# Fitting a minibinder to a UPF0149 family protein

How can a small protein cover a greasy surface that is bordered by acids? This site on the UPF0149 family protein from Exercitatus varius mixes hydrophobic helix faces with aspartate-bearing edges and loops. Burying hydrocarbon generally helps binding, while burying a carboxylate without a partner is costly.

Target sequence: MAEYSILNQKLKAAGITVSPTELHGFLTGLFAGGIRDRQKWHALLYQITNDNHAYPAELMEELDAMYADFRDKLRDSDAFKFQLLLPEEYKLDVRAEAVCDWANHFLLGVGLARPKISKKRGVIGDTIADLHQICQLGYDEDDDEAELLDSLEDIVAYLRGIAYLFHSHFKSVHEMD

Starting binder sequence: MRIREFMRAMAEGDSPLFFFLYRYRTRVRYIREEVEDDEEVEEKEREAFRRFVSLLRRAAEEE

Predicted starting complex, target first:
């Protein structure tokens, strides 16, 4: 996937109401939680985001490329290049909403891969509780914008760390079947 | 909850996760203030992030 705005336009043209950020979070969550089989994550994508209808073939090629990209980055235990897919516009309202959307869809993906994730305790349980809070974050318009943007970067770094943690912690679902 | 309240709750919660995150972000801020070469900044930030992930993984394994 080369450009956020182009992918977003293609999704809208196909009647798909999720953003590139939401798709990236969802697919990353499926992968990090253990759903790594192409047919399985395609079926879940269609079920959750398109009423069980397949995506157009050209759009699916882009999503396959997106999936392969974050898969390779999360598997790379040395370069640590995985990044969230967020809108390029660096404004508080845009960034806060995108972080919430990513976290929400990441939780959805992990939850589909790990239905009992809500019962996890310890560090994993703590991160799940934090993810639920991140999904609901707002801010006071009177607060300093630069400080809030810096706090959002802390949260983005945390989300990156969680993706790496979950990927290493959870085994692939097919290995557990 | 508000972003500021969330950050405070994490800091007060006795969770090692905030400590690990705080160390990483503090290191990044230092690197960006003190290191002028962009390539060196990238490498040092990557090393800091690797340590952050390592601490998360270790904490999860020790439970």
């Amino acid at each position: 996937m080369a450009e956020y705005s182009i992918l977003n336009q293609k999704l809208k043209a196909a009647g798909i109401t999720v953003s590139p950020t939401e798709l990236h979070g969802f697919l990353t969550g499926l992968f990090a939680g253990g759903i790594r089989d192409r047919q399985k994550w395609h079926a879940l994508l269609y079920q959750i985001t398109n009423d069980n209808h397949a995506y157009p073939a050209e759009l699916m090629e882009e999503l396959d490329a997106m999936y392969a990209d974050f898969r390779d980055k999360l598997r790379d235990s040395d370069a640590f290049k995985f990044q969230l897919l967020l809108p390029e516009e660096y404004k508080l309202d845009v960034r806060a909403e995108a972080v919430c959307d990513w976290a929400n869809h990441f939780l959805l993906g992990v939850g589909l891969a790990r239905p009992k994730i809500s019962k996890k305790r310890g560090v994993i349980g703590d991160t799940i509780a934090d993810l639920h809070q991140i999904c609901q974050l707002g801010y006071d318009e009177d607060d300093d914008e630069a400080e809030l943007l810096d706090s959002l970067e802390d949260i983005v770094a945390y989300l990156r760390g969680i993706a790496y943690l979950f990927h290493s912690h959870f085994k692939s679902v097919h290995e557990m079947d | 909850m508000r972003i500021r309240e969330f950050m405070r709750a994490m800091a007060e919660g006795d969770s090692p996760l905030f400590f690990f995150l705080y160390r990483y972000r503090t290191r990044v801020r230092y690197i960006r203030e003190e290191v002028e070469d962009d390539e060196e900044v990238e490498e040092k930030e990557r090393e800091a992030f690797r340590r952050f992930v390592s601490l998360l993984r270790r904490a999860a394994e020790e439970e």

Every structure and effect reported here comes from a computer prediction of the interface, not from measurement.

The binder has three helices and 63 residues, so any higher residue number belongs to the target. Each round makes substitutions in the template, meaning the best design so far, and is compared with it.

## Round 1: I3Y/V53G

In helix 1, I3 nestles among target L137, Y139, L148 and L152, while V53 in helix 3 meets F80 and Y164. What happens when the first grows and the second loses its side chain?

Result: Computed binding goes down sharply. Y3 adds G138 and I155, but G53 makes no stable contact and the binder shifts. Crowding at position 3 or a hollow at 53 could be responsible.

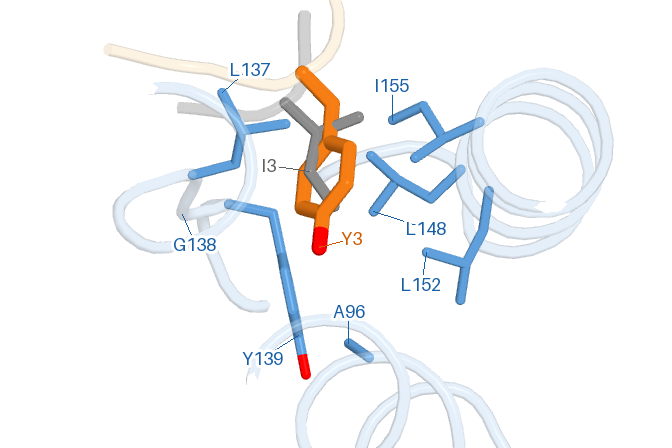
I3Y near target L137, Y139, L148 and L152, with the old side chain gray, the new one orange and target residues blue. Throughout, dashed lines are the polar contacts of just the one model drawn; the description keeps to bonds found in a majority of the models.

## Round 2: E5D/F18L/R25V

E5 and F18 have no lasting target contact, whereas R25 in helix 2 forms salt bridges with D150 and D154. How does the binder fare with all three made smaller?

Result: Predicted binding is improved, and this becomes the template. L18 reaches target Y158, V25 rests against D154, and D5 stays off the interface. New packing around Y158, which binder F6 also joins, may outweigh the lost salt bridges, though no substitution is tested alone.

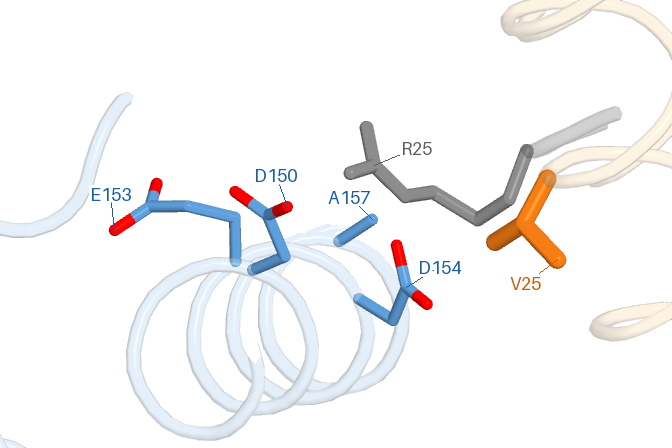
R25V beside target D150, E153 and D154.

## Round 3: M7T/V25H/V53I

M7 in helix 1 lies against target S151 and D154, V25 against D154, and V53 against F80 and Y164. What follows from two polar replacements and a larger isoleucine?

Result: The combination is strongly disfavored by the calculation. The binder cannot be placed reliably, so there are no contacts to explain the loss.

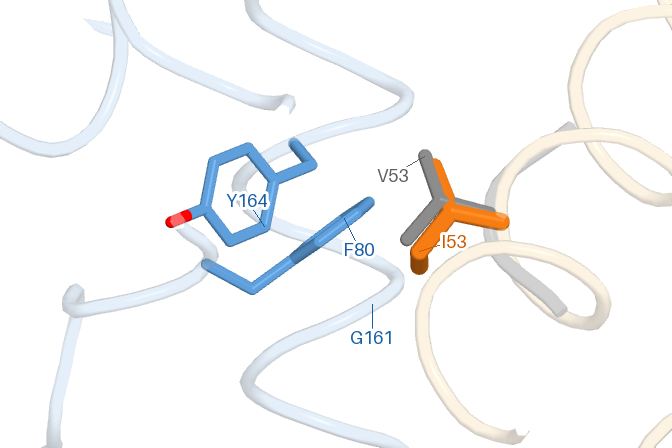
V53I with target F80, G161 and Y164.

## Round 4: Y22N/A60V

Y22 in helix 2 has no regular target partner, and A60, late in helix 3, touches V123. Does it matter if they become asparagine and valine?

Result: Computed binding goes up, and both substitutions are carried forward. V60 spans target V123, I124 and L165, while N22 remains out of contact. Valine plausibly fills this hydrophobic patch better, although an indirect effect of N22 is possible.

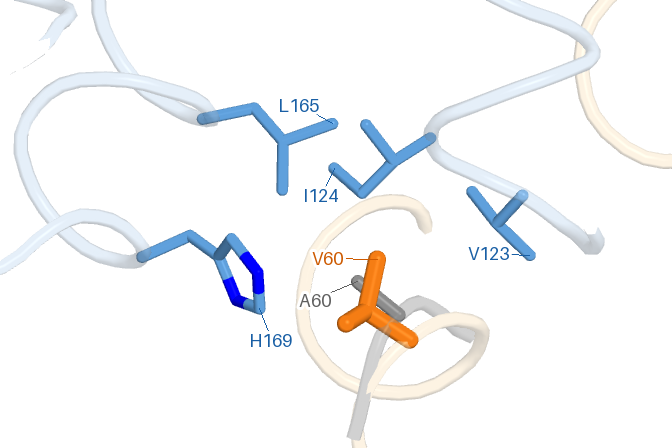
A60V among target V123, I124, L165 and H169.

## Round 5: E63D

The terminal E63 leans on target G122 and V123 and hydrogen-bonds to the V123 backbone. What does shortening it by one carbon do?

Result: Predicted binding is essentially unchanged, and the template keeps E63. D63 makes the same contacts, suggesting that either acid can reach.

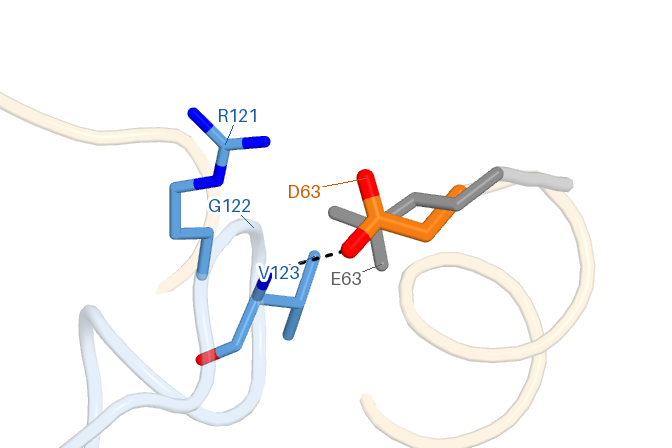
E63D next to target R121, G122 and V123.

## Round 6: F49H/A59G

In helix 3, F49 covers target F80, R160, G161 and Y164, while A59 only grazes V123. How do histidine and glycine compare?

Result: Predicted binding is greatly reduced, and no dependable arrangement emerges. Histidine may be too polar for the space between the target's rings, and glycine may loosen the helix.

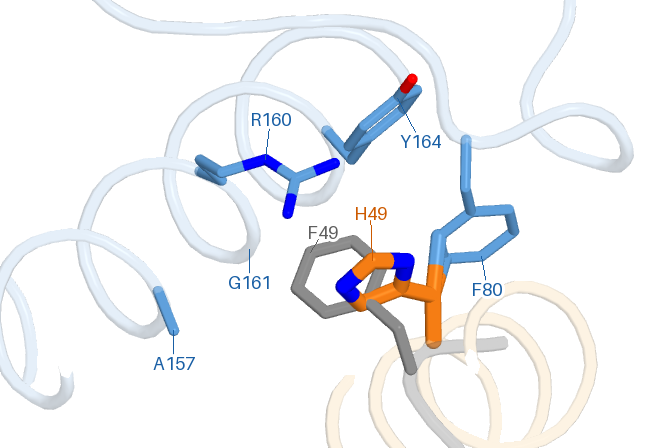
F49H facing target F80, R160, G161 and Y164.

## Round 7: L17F/V25L/R46E

L17, early in helix 2, contacts target V123, D126 and T127. V25 meets D154, and R46 in helix 3 rests on A79 and F80. What comes of two larger hydrophobes and a charge reversal?

Result: Computed binding goes down steeply. F17 reaches Y158, G161, I162 and L165, L25 stays on D154, and E46 pairs with K81. Binder R50 loses its salt bridge to D78 and Y24 leaves A157, so the added contacts may come at the expense of fit elsewhere.

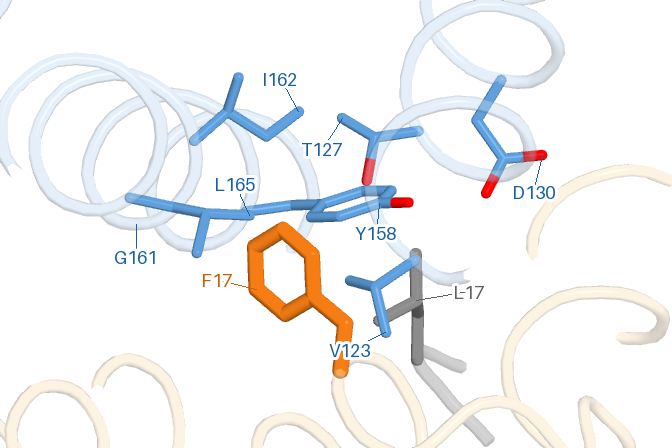
L17F amid target V123, T127, Y158 and L165.

## Round 8: M10I/L17I/E63N

M10 in helix 1 just brushes target D154, L17 sits on V123, D126 and T127, and E63 bonds to the V123 backbone. What if they become two isoleucines and a neutral amide?

Result: Predicted binding is reduced. I17 keeps leucine's partners, I10 has no consistent partner, and N63 loses the hydrogen bond. That loss may contribute, as may binder F52 leaving Y158.

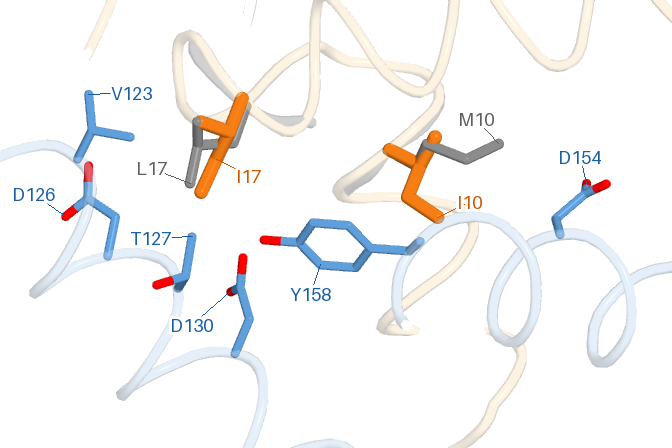
L17I and M10I with target V123, D126, T127 and D154.

## Round 9: I3V/R4I

I3 occupies the cluster around target L137 and L148, and its neighbor R4 forms salt bridges with D140 and D143. What is the effect of trimming one and neutralizing the other?

Result: The pair is heavily disfavored by the calculation. V3 no longer reaches Y139 or L152, and I4 lies against D143 and L148 with no charge to offer. Both looser packing and lost charge pairing are plausible causes.

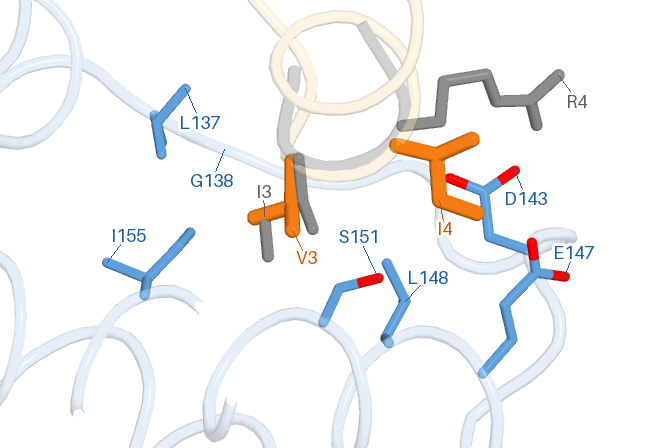
I3V and R4I near target L137, D143 and L148.

## Round 10: R50Y/L56I/E63Q

Along helix 3, R50 pairs with target D78 and touches F80, and L56 covers G161 and L165. E63 holds the V123 backbone. How does the binder respond to losing both charges and rebranching the leucine?

Result: Computed binding goes down a long way, leaving the binder's placement uncertain. Lost polar interactions or isoleucine's weaker preference for helices might contribute.

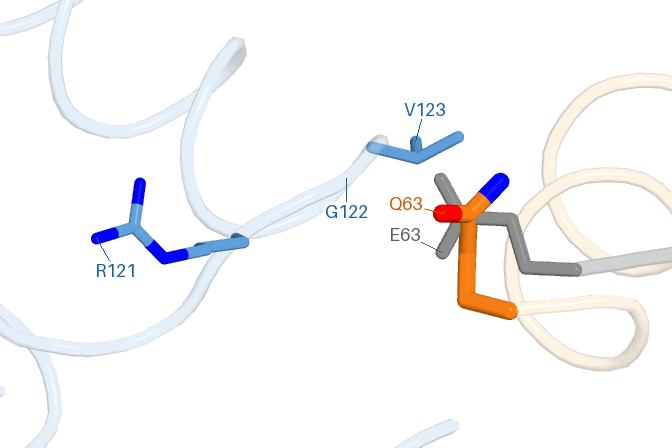
E63Q beside target R121, G122 and V123.

## Round 11: R4K

R4 bridges target D140 and D143. What changes if lysine supplies the positive charge?

Result: Predicted binding stays about the same, and R4 is retained. K4 pairs only with D143, which suggests that the exact shape of the cation matters little.

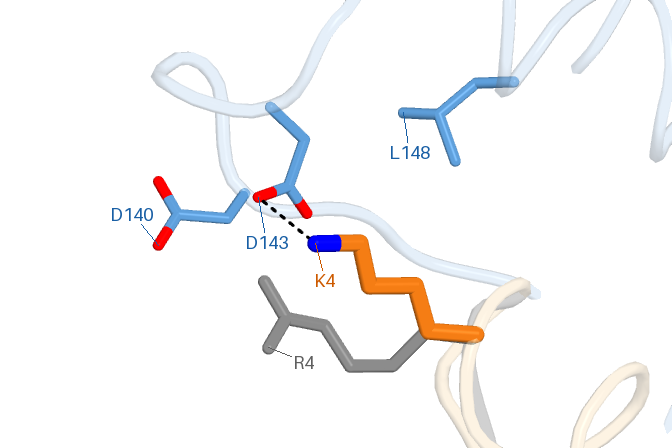
R4K with target D140, D143 and L148.

## Round 12: M7F/L18F/F52A

M7 contacts target S151, D154 and I155, L18 now only skims D130 and Y158, and F52 in helix 3 presses on Y158. What happens when two rings are added and another removed?

Result: Predicted binding is reduced severely, with no trustworthy model of the complex. F7 may be too bulky, or A52 may leave a gap beside Y158.

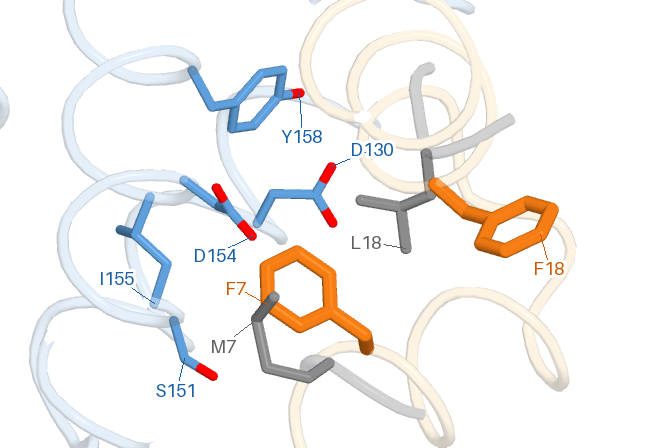
M7F and L18F around target D130, D154, I155 and Y158.

## Round 13: R57E

R57 in helix 3 hydrogen-bonds to target S77 and S168. Does reversing its charge make a difference?

Result: Computed binding is roughly level, so the template stands. E57 loses S77 but bonds to S168 and touches L165. A serine hydroxyl can donate or accept hydrogen bonds, which may explain the tolerance.

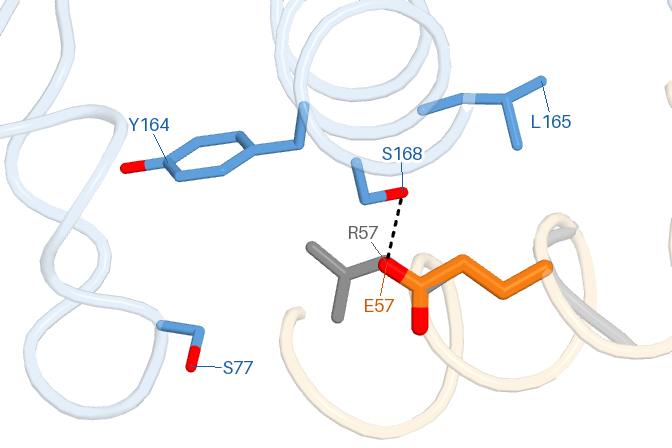
R57E near target S77, L165 and S168.

## Round 14: M1L/R4H/F52H

M1 touches target Q133 and shares a backbone hydrogen bond with G138. R4 pairs with D140 and D143, and F52 meets Y158. How do a leucine and two histidines serve here?

Result: This set is strongly disfavored by the calculation, and no clear binding geometry appears. Histidine, polar yet mostly uncharged, may replace neither arginine's charge nor phenylalanine's greasy face.

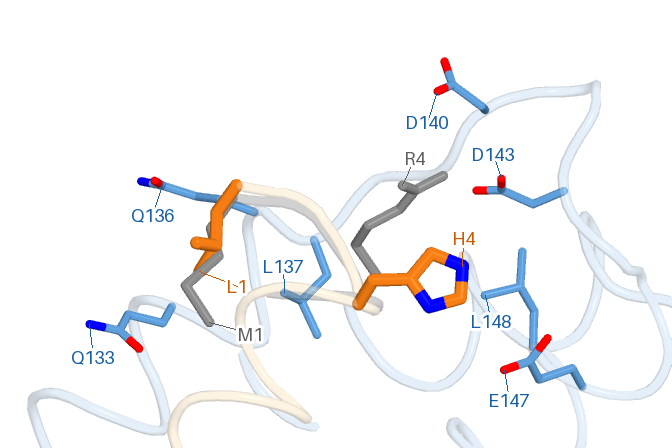
M1L and R4H alongside target Q133, D140 and D143.

## Round 15: R2K/F49Y

R2 in the opening loop pairs with target D140, and F49 lies among F80, R160, G161 and Y164. What do two chemically conservative substitutions bring?

Result: Computed binding goes down markedly, without a reliable position for the binder. As in round 6, a polar group at 49 may be poorly accommodated, but neither round isolates it.

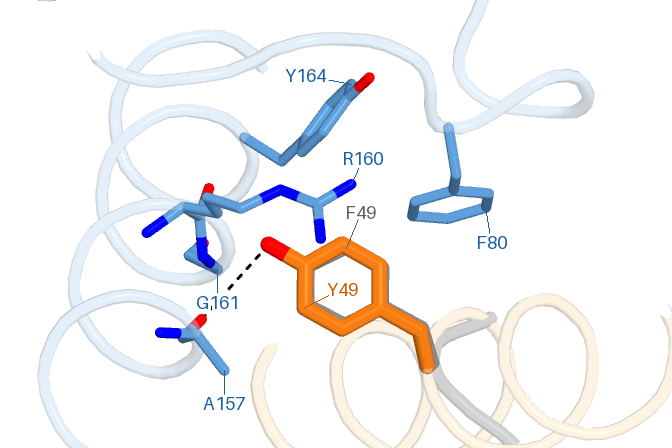
F49Y among target F80, R160, G161 and Y164.

## Round 16: L17K/L21Q/E63D

In helix 2, L17 touches target V123, D126 and T127, and L21 touches Y158. E63 sits by G122 and V123. What if both leucines turn polar and the acid shortens?

Result: Predicted binding is much reduced. K17 pairs with D130 and meets Y158 but leaves its old partners, Q21 disengages, and D63 keeps the backbone hydrogen bond. Since E63D alone has little effect, the leucine replacements are the likelier cause.

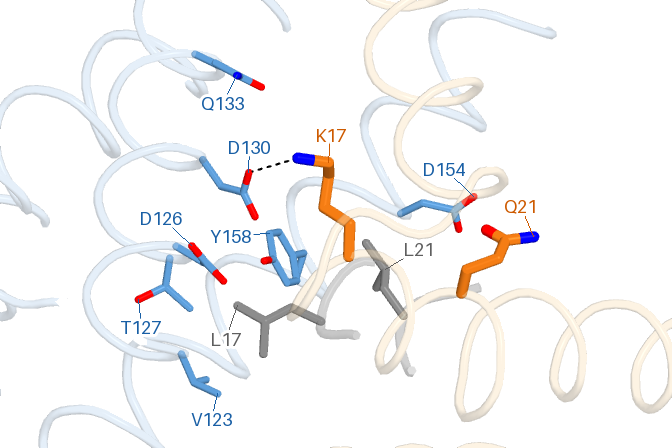
L17K and L21Q with target V123, D130 and Y158.

## Round 17: R4Y/R50F/E63N

R4 pairs with target D140 and D143, R50 pairs with D78, and E63 bonds to the V123 backbone. How do two aromatics and an amide compare with these charges?

Result: The design is disfavored by the calculation by a wide margin. Y4 lies against D143 and L148 and hydrogen-bonds to E147, F50 keeps only F80, and N63 touches V123 without bonding. The new contacts apparently cannot repay the lost polar interactions.

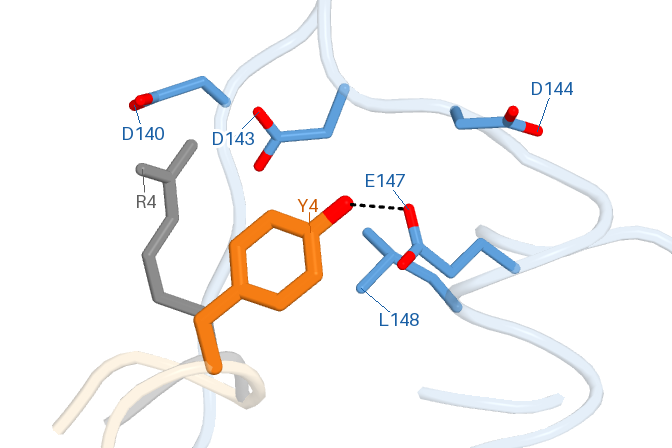
R4Y near target D140, D143, E147 and L148.

## Round 18: L17P

L17 rests on target V123, D126 and T127 near the start of helix 2. What does proline do there?

Result: Predicted binding is improved, making this the template. P17 keeps those partners and adds Y158, while binder S15 settles against D126. Proline is often tolerated in a helix's first turn, and its compact ring may steady the local backbone.

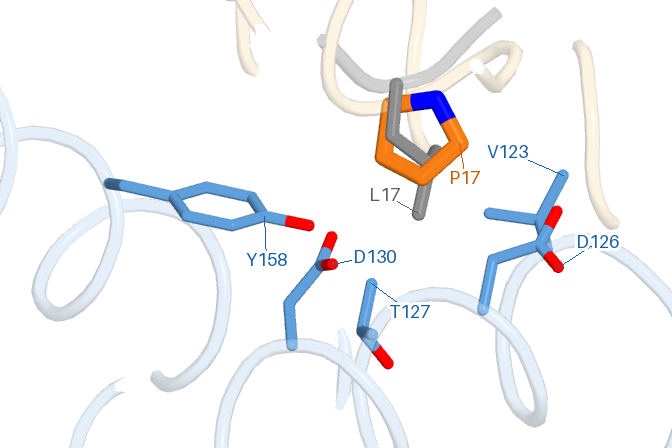
L17P beside target V123, D126, T127 and Y158.

## What this target wants from a binder

The best design carries E5D/L17P/F18L/Y22N/R25V/A60V, and its predicted binding is greatly improved over the start.

Final binder sequence: MRIRDFMRAMAEGDSPPLFFLNRYVTRVRYIREEVEDDEEVEEKEREAFRRFVSLLRRAVEEE

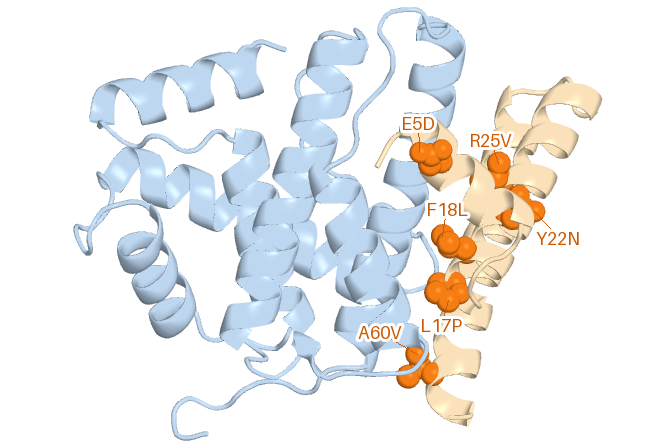
The whole final complex, with the target pale blue, the binder pale orange and side chains that differ from the start as orange spheres.

The predictions favor a closely fitted hydrophobic face. Binder I3 fills the target's L137/L148 cluster, F49 and V53 meet F80 and Y164, and L56 covers G161 and L165. Binder F6, L18, L21 and F52 surround target Y158. Compact nonpolar residues suit the area around target V123, with proline at 17 and valine at 60, though only the proline's benefit is isolated.

At the edges, the calculation favors positive residues at 4 and 50 near target aspartates, and an acid at 63 for the V123 backbone. Lysine at 4, aspartate at 63 and glutamate at 57 are tolerated, and position 25 can do without its salt bridges.

The predictions argue against polar rings at 49 or 52, polar replacements at 17 and 21, stripping the side chains at 52 or 53, resizing I3, and neutralizing 4, 50 or 63. These warnings all come from combined substitutions, so each position's share remains uncertain.